Side-chain substitutions in a nanobody against an HTH domain protein

The surface that the nanobody covers on its target, an HTH domain protein, comprises a loop bearing acidic and nonpolar side chains, a largely hydrophobic face of strands, and parts of the adjoining helices. All structures and binding effects described here are computed predictions rather than experimental measurements.

The target sequence is: MGSPGRKPTVADEDILAVFRQASDPVLTTQEVSNELEIGHRGTFDRLKKLVEMDDLSMKKVGDTGAVWWYPAALRNKYQS

The starting nanobody sequence is: QVQLVESGGGSVQAGGSLRLSCAASGSDYDIIIVGWFRQAPGKEREGVAALVTEDGSAYYADSVKGRFTVSLDNAKNTVYLQMNSLKPEDTALYYCAALVVGPDGSKVSRGFGYWGQGTQVTVSA

The predicted pose of the binder on its target:
Amino acid sequence: MGSPGRKPTVADEDILAVFRQASDPVLTTQEVSNELEIGHRGTFDRLKKLVEMDDLSMKKVGDTGAVWWYPAALRNKYQS
Amino acid sequence: QVQLVESGGGSVQAGGSLRLSCAASGSDYDIIIVGWFRQAPGKEREGVAALVTEDGSAYYADSVKGRFTVSLDNAKNTVYLQMNSLKPEDTALYYCAALVVGPDGSKVSRGFGYWGQGTQVTVSA
Repeated sequence: MGSPGRKPTVADEDILAVFRQASDPVLTTQEVSNELEIGHRGTFDRLKKLVEMDDLSMKKVGDTGAVWWYPAALRNKYQS
Repeated sequence: QVQLVESGGGSVQAGGSLRLSCAASGSDYDIIIVGWFRQAPGKEREGVAALVTEDGSAYYADSVKGRFTVSLDNAKNTVYLQMNSLKPEDTALYYCAALVVGPDGSKVSRGFGYWGQGTQVTVSA
């Protein structure tokens, strides 16, 4: 339930759908943020939680960067 | 820039085995995924296998599952494709390709931006 001044609720499935629909199997935090209309920090926090839940995987790159991928979507791309 | 060199192709009889290598060299870019692709004459290029370098997860096309195995040797910056129980239908030019990100996590290309020249695999009946 949202109150005035809060971010819209975005379900975990909405986030995973970004990965399923993307042509690039690996996305940056900013690329995911752009698709969800959630700020960069909010997107990062949500993606980290999905990694902790074993839904997503990630790699830190450099001091502050991260890239993310969705193993289930990657599996689907190779199944024929 | 990343450079990829495939090797290990050749001719074998059906039921035989080959091991392809994809040696990576070049700049300080992070390779996130190495993919193996193949293209037979008159056909579109297709994905065969992929390996995520961070955790070693591997993915395979249904046509090669159980017969092909992808692996990584980090010390040599080399990805291998072990191909067992080869069939004439596996005859193709095999490429490795890399999905990379820059040192700061920026995208340098969409998807697989770096490709080898290819190595030929020919399987006789």

Numbering is sequential along each chain and follows no antibody scheme. Initially, CDR1 rests I32 and I33 on the hydrophobic surface around target V26, and pairs D30 with target K59. CDR2 covers target W69 and the helix carrying Y78, while CDR3 follows the target loop around D24. Each design is made from the best so far, called the incumbent, and compared with it. Substitutions always refer to the nanobody.

Against the target, the V52I variant is predicted to perform worse than the starting design. This CDR2 position packs against target W69 with either side chain, but nanobody I32 loses its contact with W69 and I33 its contact with target L74. The extra methyl group may displace the neighbouring CDR1, and valine is retained.

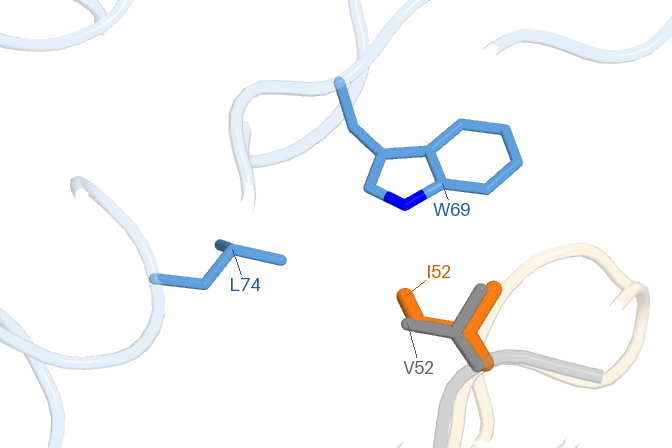
V52I beside target W69 and L74, with the old side chain in gray, the new in orange and target residues in blue. Throughout, dashed lines are the polar contacts of just the one model drawn; some don't hold up in repeat predictions, and the text doesn't count them.

According to the structural model, Y29L increases binding to the target. Neither tyrosine nor leucine makes a lasting target contact from this CDR1 position, so the contacts do not explain the gain, although an effect on loop conformation is possible. The design becomes the incumbent.

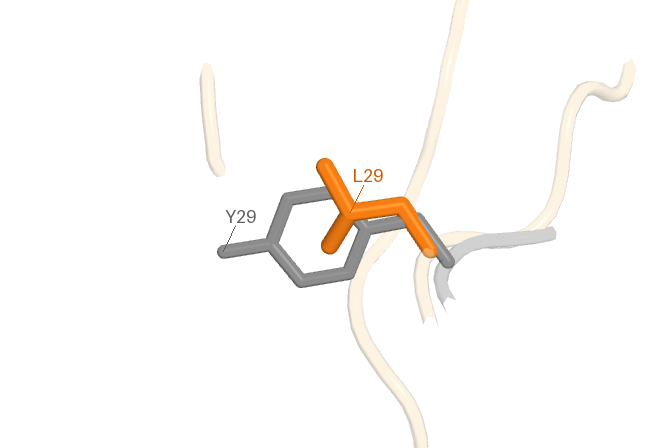
Y29L, with no target residue near enough to be drawn.

For the L99I/G111N variant, the predicted binding affinity improves. In CDR3, isoleucine lies against target P25 and V26 as leucine does. N111 preserves the backbone hydrogen bond to target D24, and adds both packing against that residue and a hydrogen bond to the backbone of target S23. A small amide plausibly suits this polar loop edge, though neither substitution is tested alone. Both are carried forward.

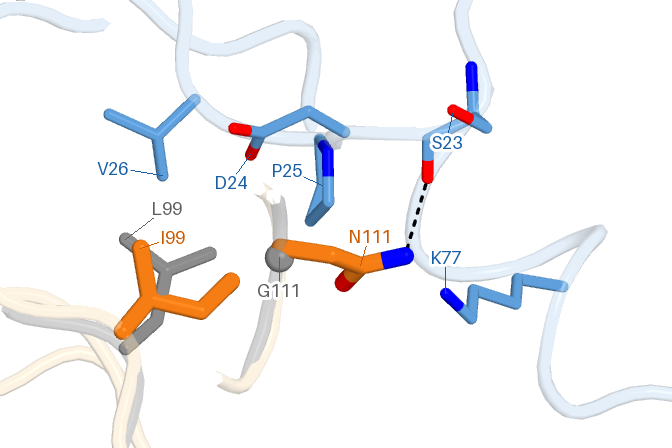
L99I/G111N with target S23, D24, P25, V26 and K77.

The D55Q/G102K/K107R variant is expected to perform far worse than the incumbent. Position 55 in CDR2 still only grazes target S57 and W69, as position 102 in CDR3 does target V61. R107 keeps the lysine's salt bridges to target D24 and E31 and its hydrogen bond to the V26 backbone, but packs against D24 instead of T28 and E31. Nanobody R110 gains a salt bridge to target D24, while E54 leaves target W69. These modest shifts neither explain so large a loss nor single out a substitution.

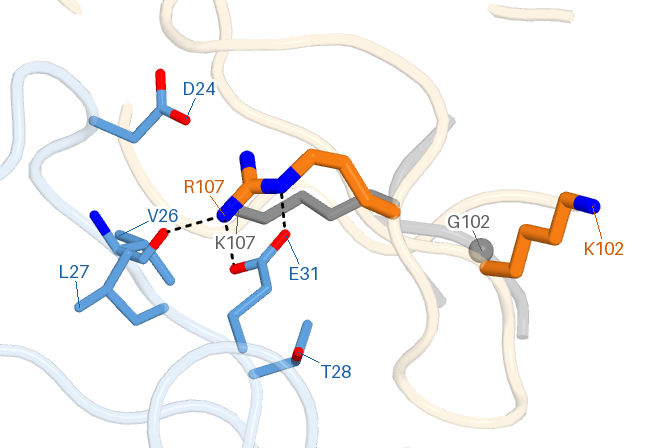
K107R and G102K with target D24, V26, L27, T28 and E31.

In the structural model, K107L greatly decreases binding. Leucine touches target V26 and T28, but cannot form the salt bridges to D24 and E31 or donate a side-chain hydrogen bond to the V26 backbone. The backbone hydrogen bond between nanobody P103 and target G62 also disappears. New contacts with target K59 do not compensate, suggesting that the acidic patch calls for a positively charged donor.

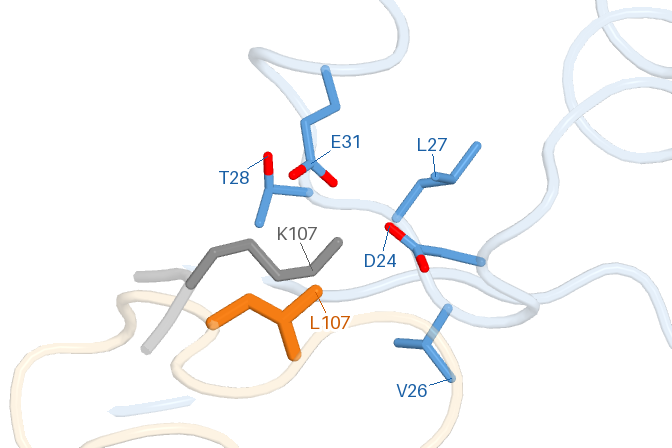
K107L with target D24, V26, L27, T28 and E31.

For the G105R variant, the computed affinity declines sharply. The CDR3 glycine skims target T28, V61 and V67, and arginine makes only glancing contact with T28 and G65. Contacts with target K59 are gained, but nanobody I32 no longer packs against target V67, nor K107 against target E31. The loop may need the small size or backbone freedom of glycine to settle here.

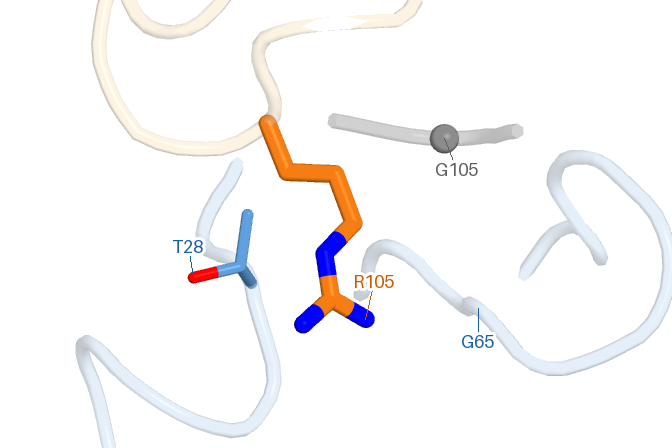
G105R near target T28 and G65, with the old binder laid onto the new pose.

Against the target, the V52I/R110E variant is predicted to perform on par with the incumbent, which is retained. I52 again meets target W69, and position 110 in CDR3 only brushes target D24 before and after the charge reversal, which may be why glutamate is tolerated. The contacts leave unexplained why the earlier cost of V52I is not apparent here.

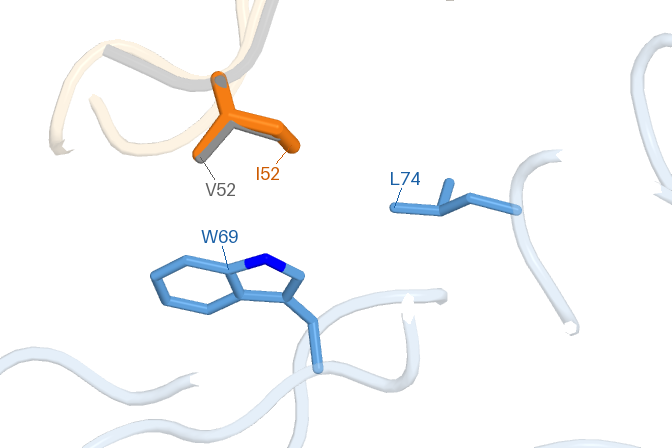
V52I, from the V52I/R110E design, with target W69 and L74.

According to the model, G102I/G105Y decreases binding by a wide margin. Both CDR3 glycines lightly touch the target around V61, whereas neither replacement finds a stable contact. Nanobody P103 loses its bond to target G62, and K107 loses both its salt bridge to target D24 and its bond to the V26 backbone. The added bulk appears to unseat CDR3.

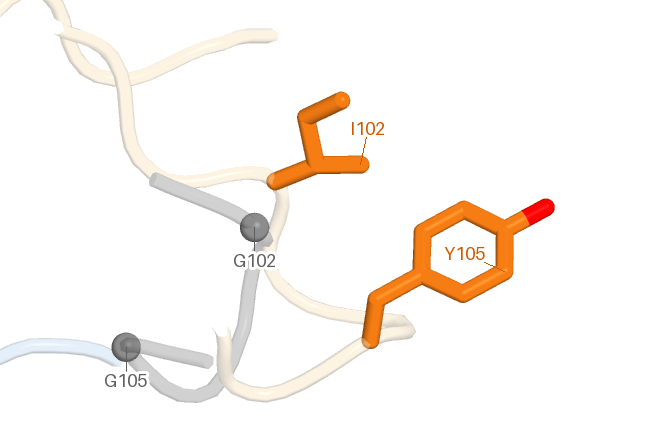
G102I/G105Y, with the old binder laid onto the new pose and no target residue close enough to draw.

For the D30S/A50F variant, the modelled affinity declines. Serine gives up the CDR1 salt bridge to target K59 and scarcely reaches target V61, while phenylalanine in CDR2 meets target Y78, which alanine already contacts. Nanobody E54 now pairs with K59, but P103 loses its bond to target G62. Either lost contact at position 30 or crowding at position 50 could be responsible.

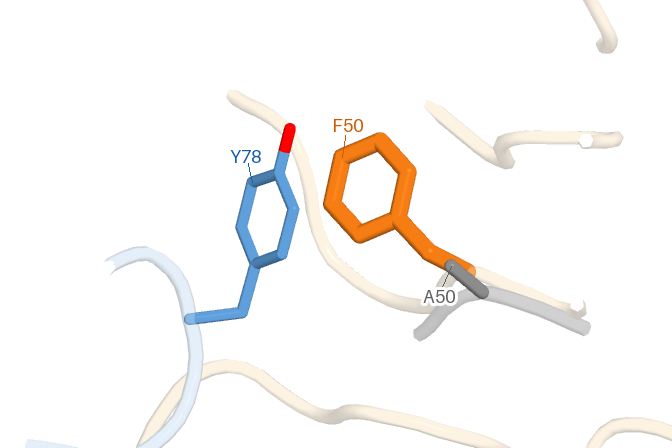
A50F beside target Y78.

The D30N/G102K/G105F variant is predicted to perform far worse than the incumbent. N30 touches target K59 without a salt bridge, and K102 stays marginal to target V61. F105 does pack against target T28, V61, G65 and V67, and nanobody I32 and E54 gain contacts with K59. However, P103 loses its bond to target G62, K107 its packing against target E31, and N111 its packing against target D24. The new hydrophobic contact seems to come at the expense of the surrounding CDR3.

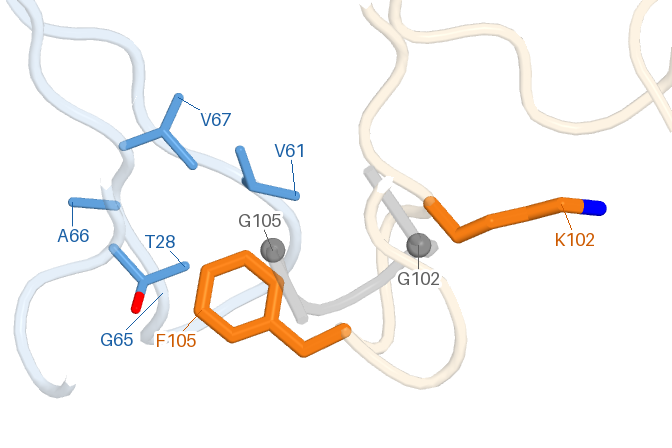
G105F and G102K with target T28, V61, G65, A66 and V67.

According to the structural model, D30V/A58P/K107R increases binding. V30 exchanges a salt bridge for packing against target K59 and V61, and nanobody E54 takes over the pairing with K59. Position 58 in CDR2 has no persistent target contact as alanine or proline. R107 holds target E31 and the V26 backbone but lacks the lysine's packing. The salt bridge to target D24 passes to nanobody R110, and N111 stops packing against D24.

One reading is that valine adds nonpolar contact while the target's charges all keep partners, although proline might also stiffen CDR2. No substitution can be credited alone, but K107R is evidently tolerable in this setting. All three enter the incumbent.

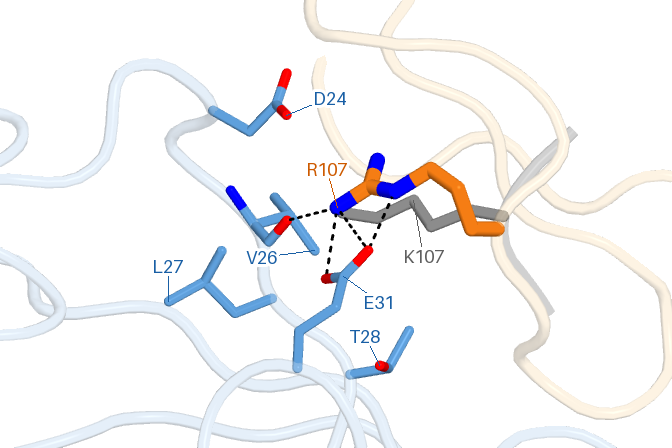
K107R with target D24, V26, L27, T28 and E31.

For the D104M variant, the predicted affinity holds about steady. The CDR3 aspartate grazes target V61 and G65, and methionine extends along the target from V61 to G65 without engaging it firmly. The position appears peripheral, with little dependence on its charge, and the incumbent keeps aspartate.

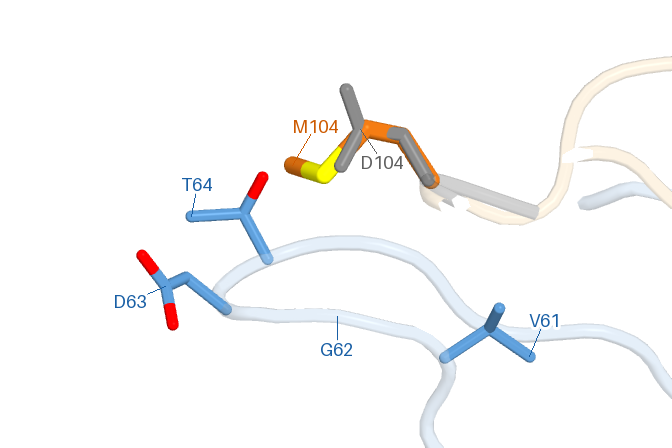
D104M with target V61, G62, D63 and T64.

Against the target, the R107Y/N111G variant is expected to perform far worse than the incumbent. Tyrosine makes no sustained contact, forfeiting the links to target E31 and V26. Glycine keeps the backbone bond to target D24 but loses the bond to S23. Nanobody V108 gains packing against target V26 and T28, while V30 leaves target V61. The loss of polar anchors in CDR3 is the likely cause, consistent with K107L.

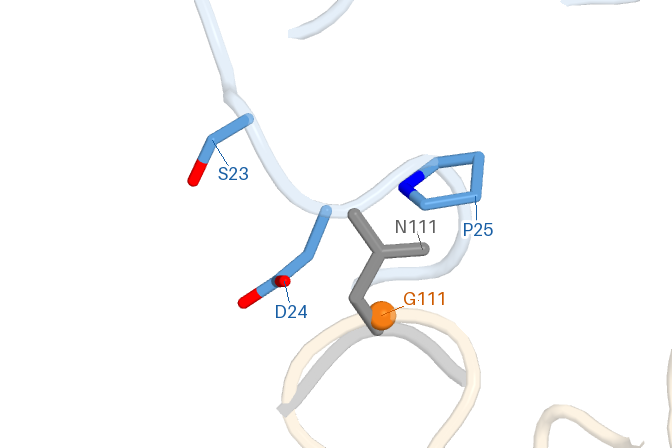
N111G with target S23, D24 and P25.

In the model, V30W/V101L decreases binding. Tryptophan reaches the same target residues as valine, K59 and V61. In CDR3, L101 keeps target V67 but loses V61, and nanobody I32 also parts from V67. Larger side chains seem to fit this strand surface less well, though the two effects cannot be separated.

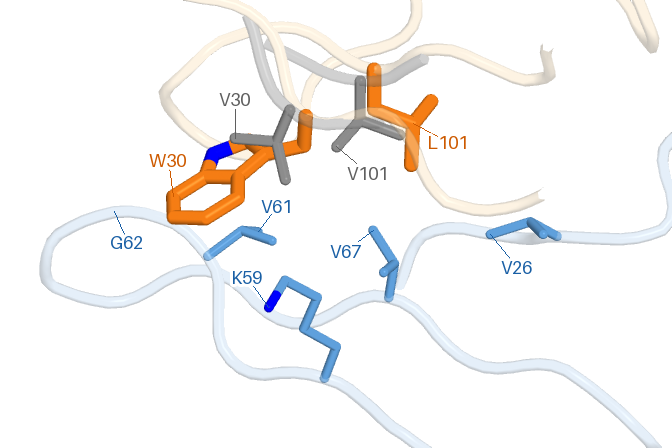
V30W/V101L with target V26, K59, V61, G62 and V67.

For the A50G/P103R variant, the computed affinity declines. Removing the methyl group at position 50 leaves only faint contact with target Y78. R103 preserves the backbone hydrogen bond to target G62 and adds no further contact. The cost may lie in the lost packing or in greater flexibility, which either substitution could introduce.

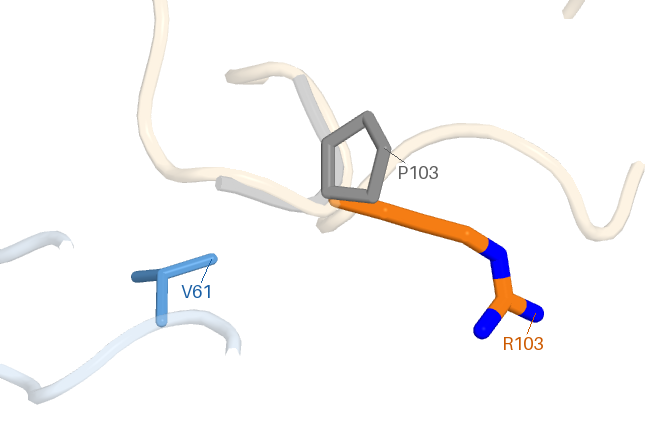
P103R beside target V61.

According to the structural model, D55Y decreases binding. The CDR2 aspartate hardly reaches target S57, whereas tyrosine packs against target S57 and W69 and forms a hydrogen bond to the M58 backbone. The contacts do not account for the decline, a reminder that a more extensive interface need not be a more favorable one.

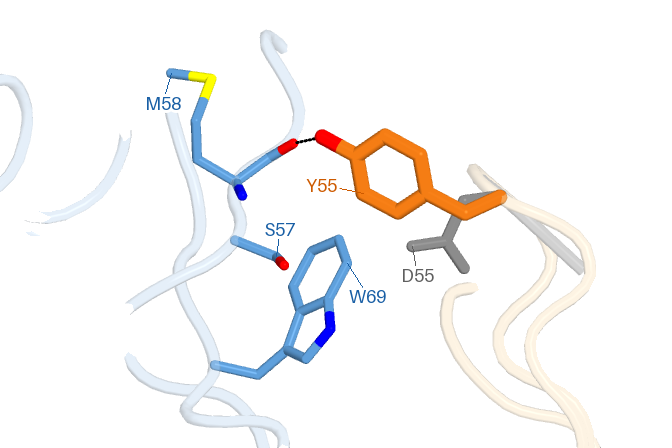
D55Y with target S57, M58 and W69.

The best design overall is therefore Y29L/D30V/A58P/L99I/K107R/G111N. It is predicted to bind far better than the starting nanobody, and its interface is modelled with confidence.

Its sequence is: QVQLVESGGGSVQAGGSLRLSCAASGSDLVIIIVGWFRQAPGKEREGVAALVTEDGSPYYADSVKGRFTVSLDNAKNTVYLQMNSLKPEDTALYYCAAIVVGPDGSRVSRNFGYWGQGTQVTVSA

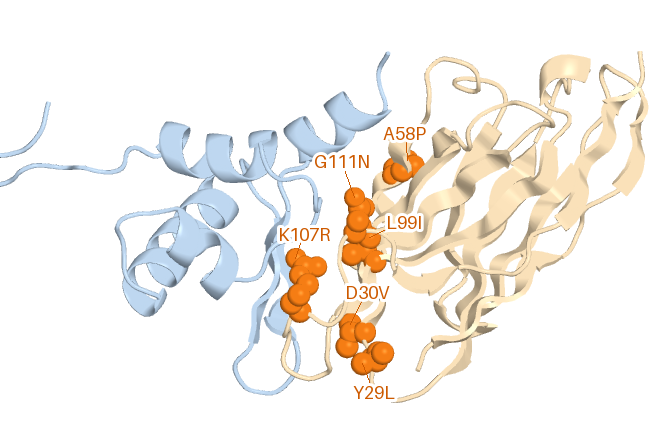
The final complex, with the target in pale blue, the nanobody in pale orange and the side chains that differ from the start as orange spheres.

Taken together, the predictions favor a binder that meets the target's acidic patch with polar side chains from CDR3. Position 107 is best served by lysine or arginine, which pairs with target E31 and donates a hydrogen bond to the V26 backbone. Asparagine at 111 adds a bond to the backbone of target S23, and in the final design R110 supplies the counter-charge for target D24.

On the hydrophobic surface, the predictions favor compact aliphatic side chains: V30 and V101 around target V61, I32, I33 and I99 around target V26, V52 on target W69, and A50 on target Y78. Nanobody Y59 lies along the target helix at L74, R75 and Y78, and E54 pairs with target K59. Leucine is preferred to tyrosine at position 29, despite making no steady contact.

The predictions also favor leaving G102, P103 and G105 in place, with the backbone of P103 bonded to target G62. Every design that enlarges either glycine is predicted to fare far worse, although only position 105 is tested alone. The changes to avoid are bulk at these glycines, an uncharged residue at 107, and larger side chains where a small one already packs against the target.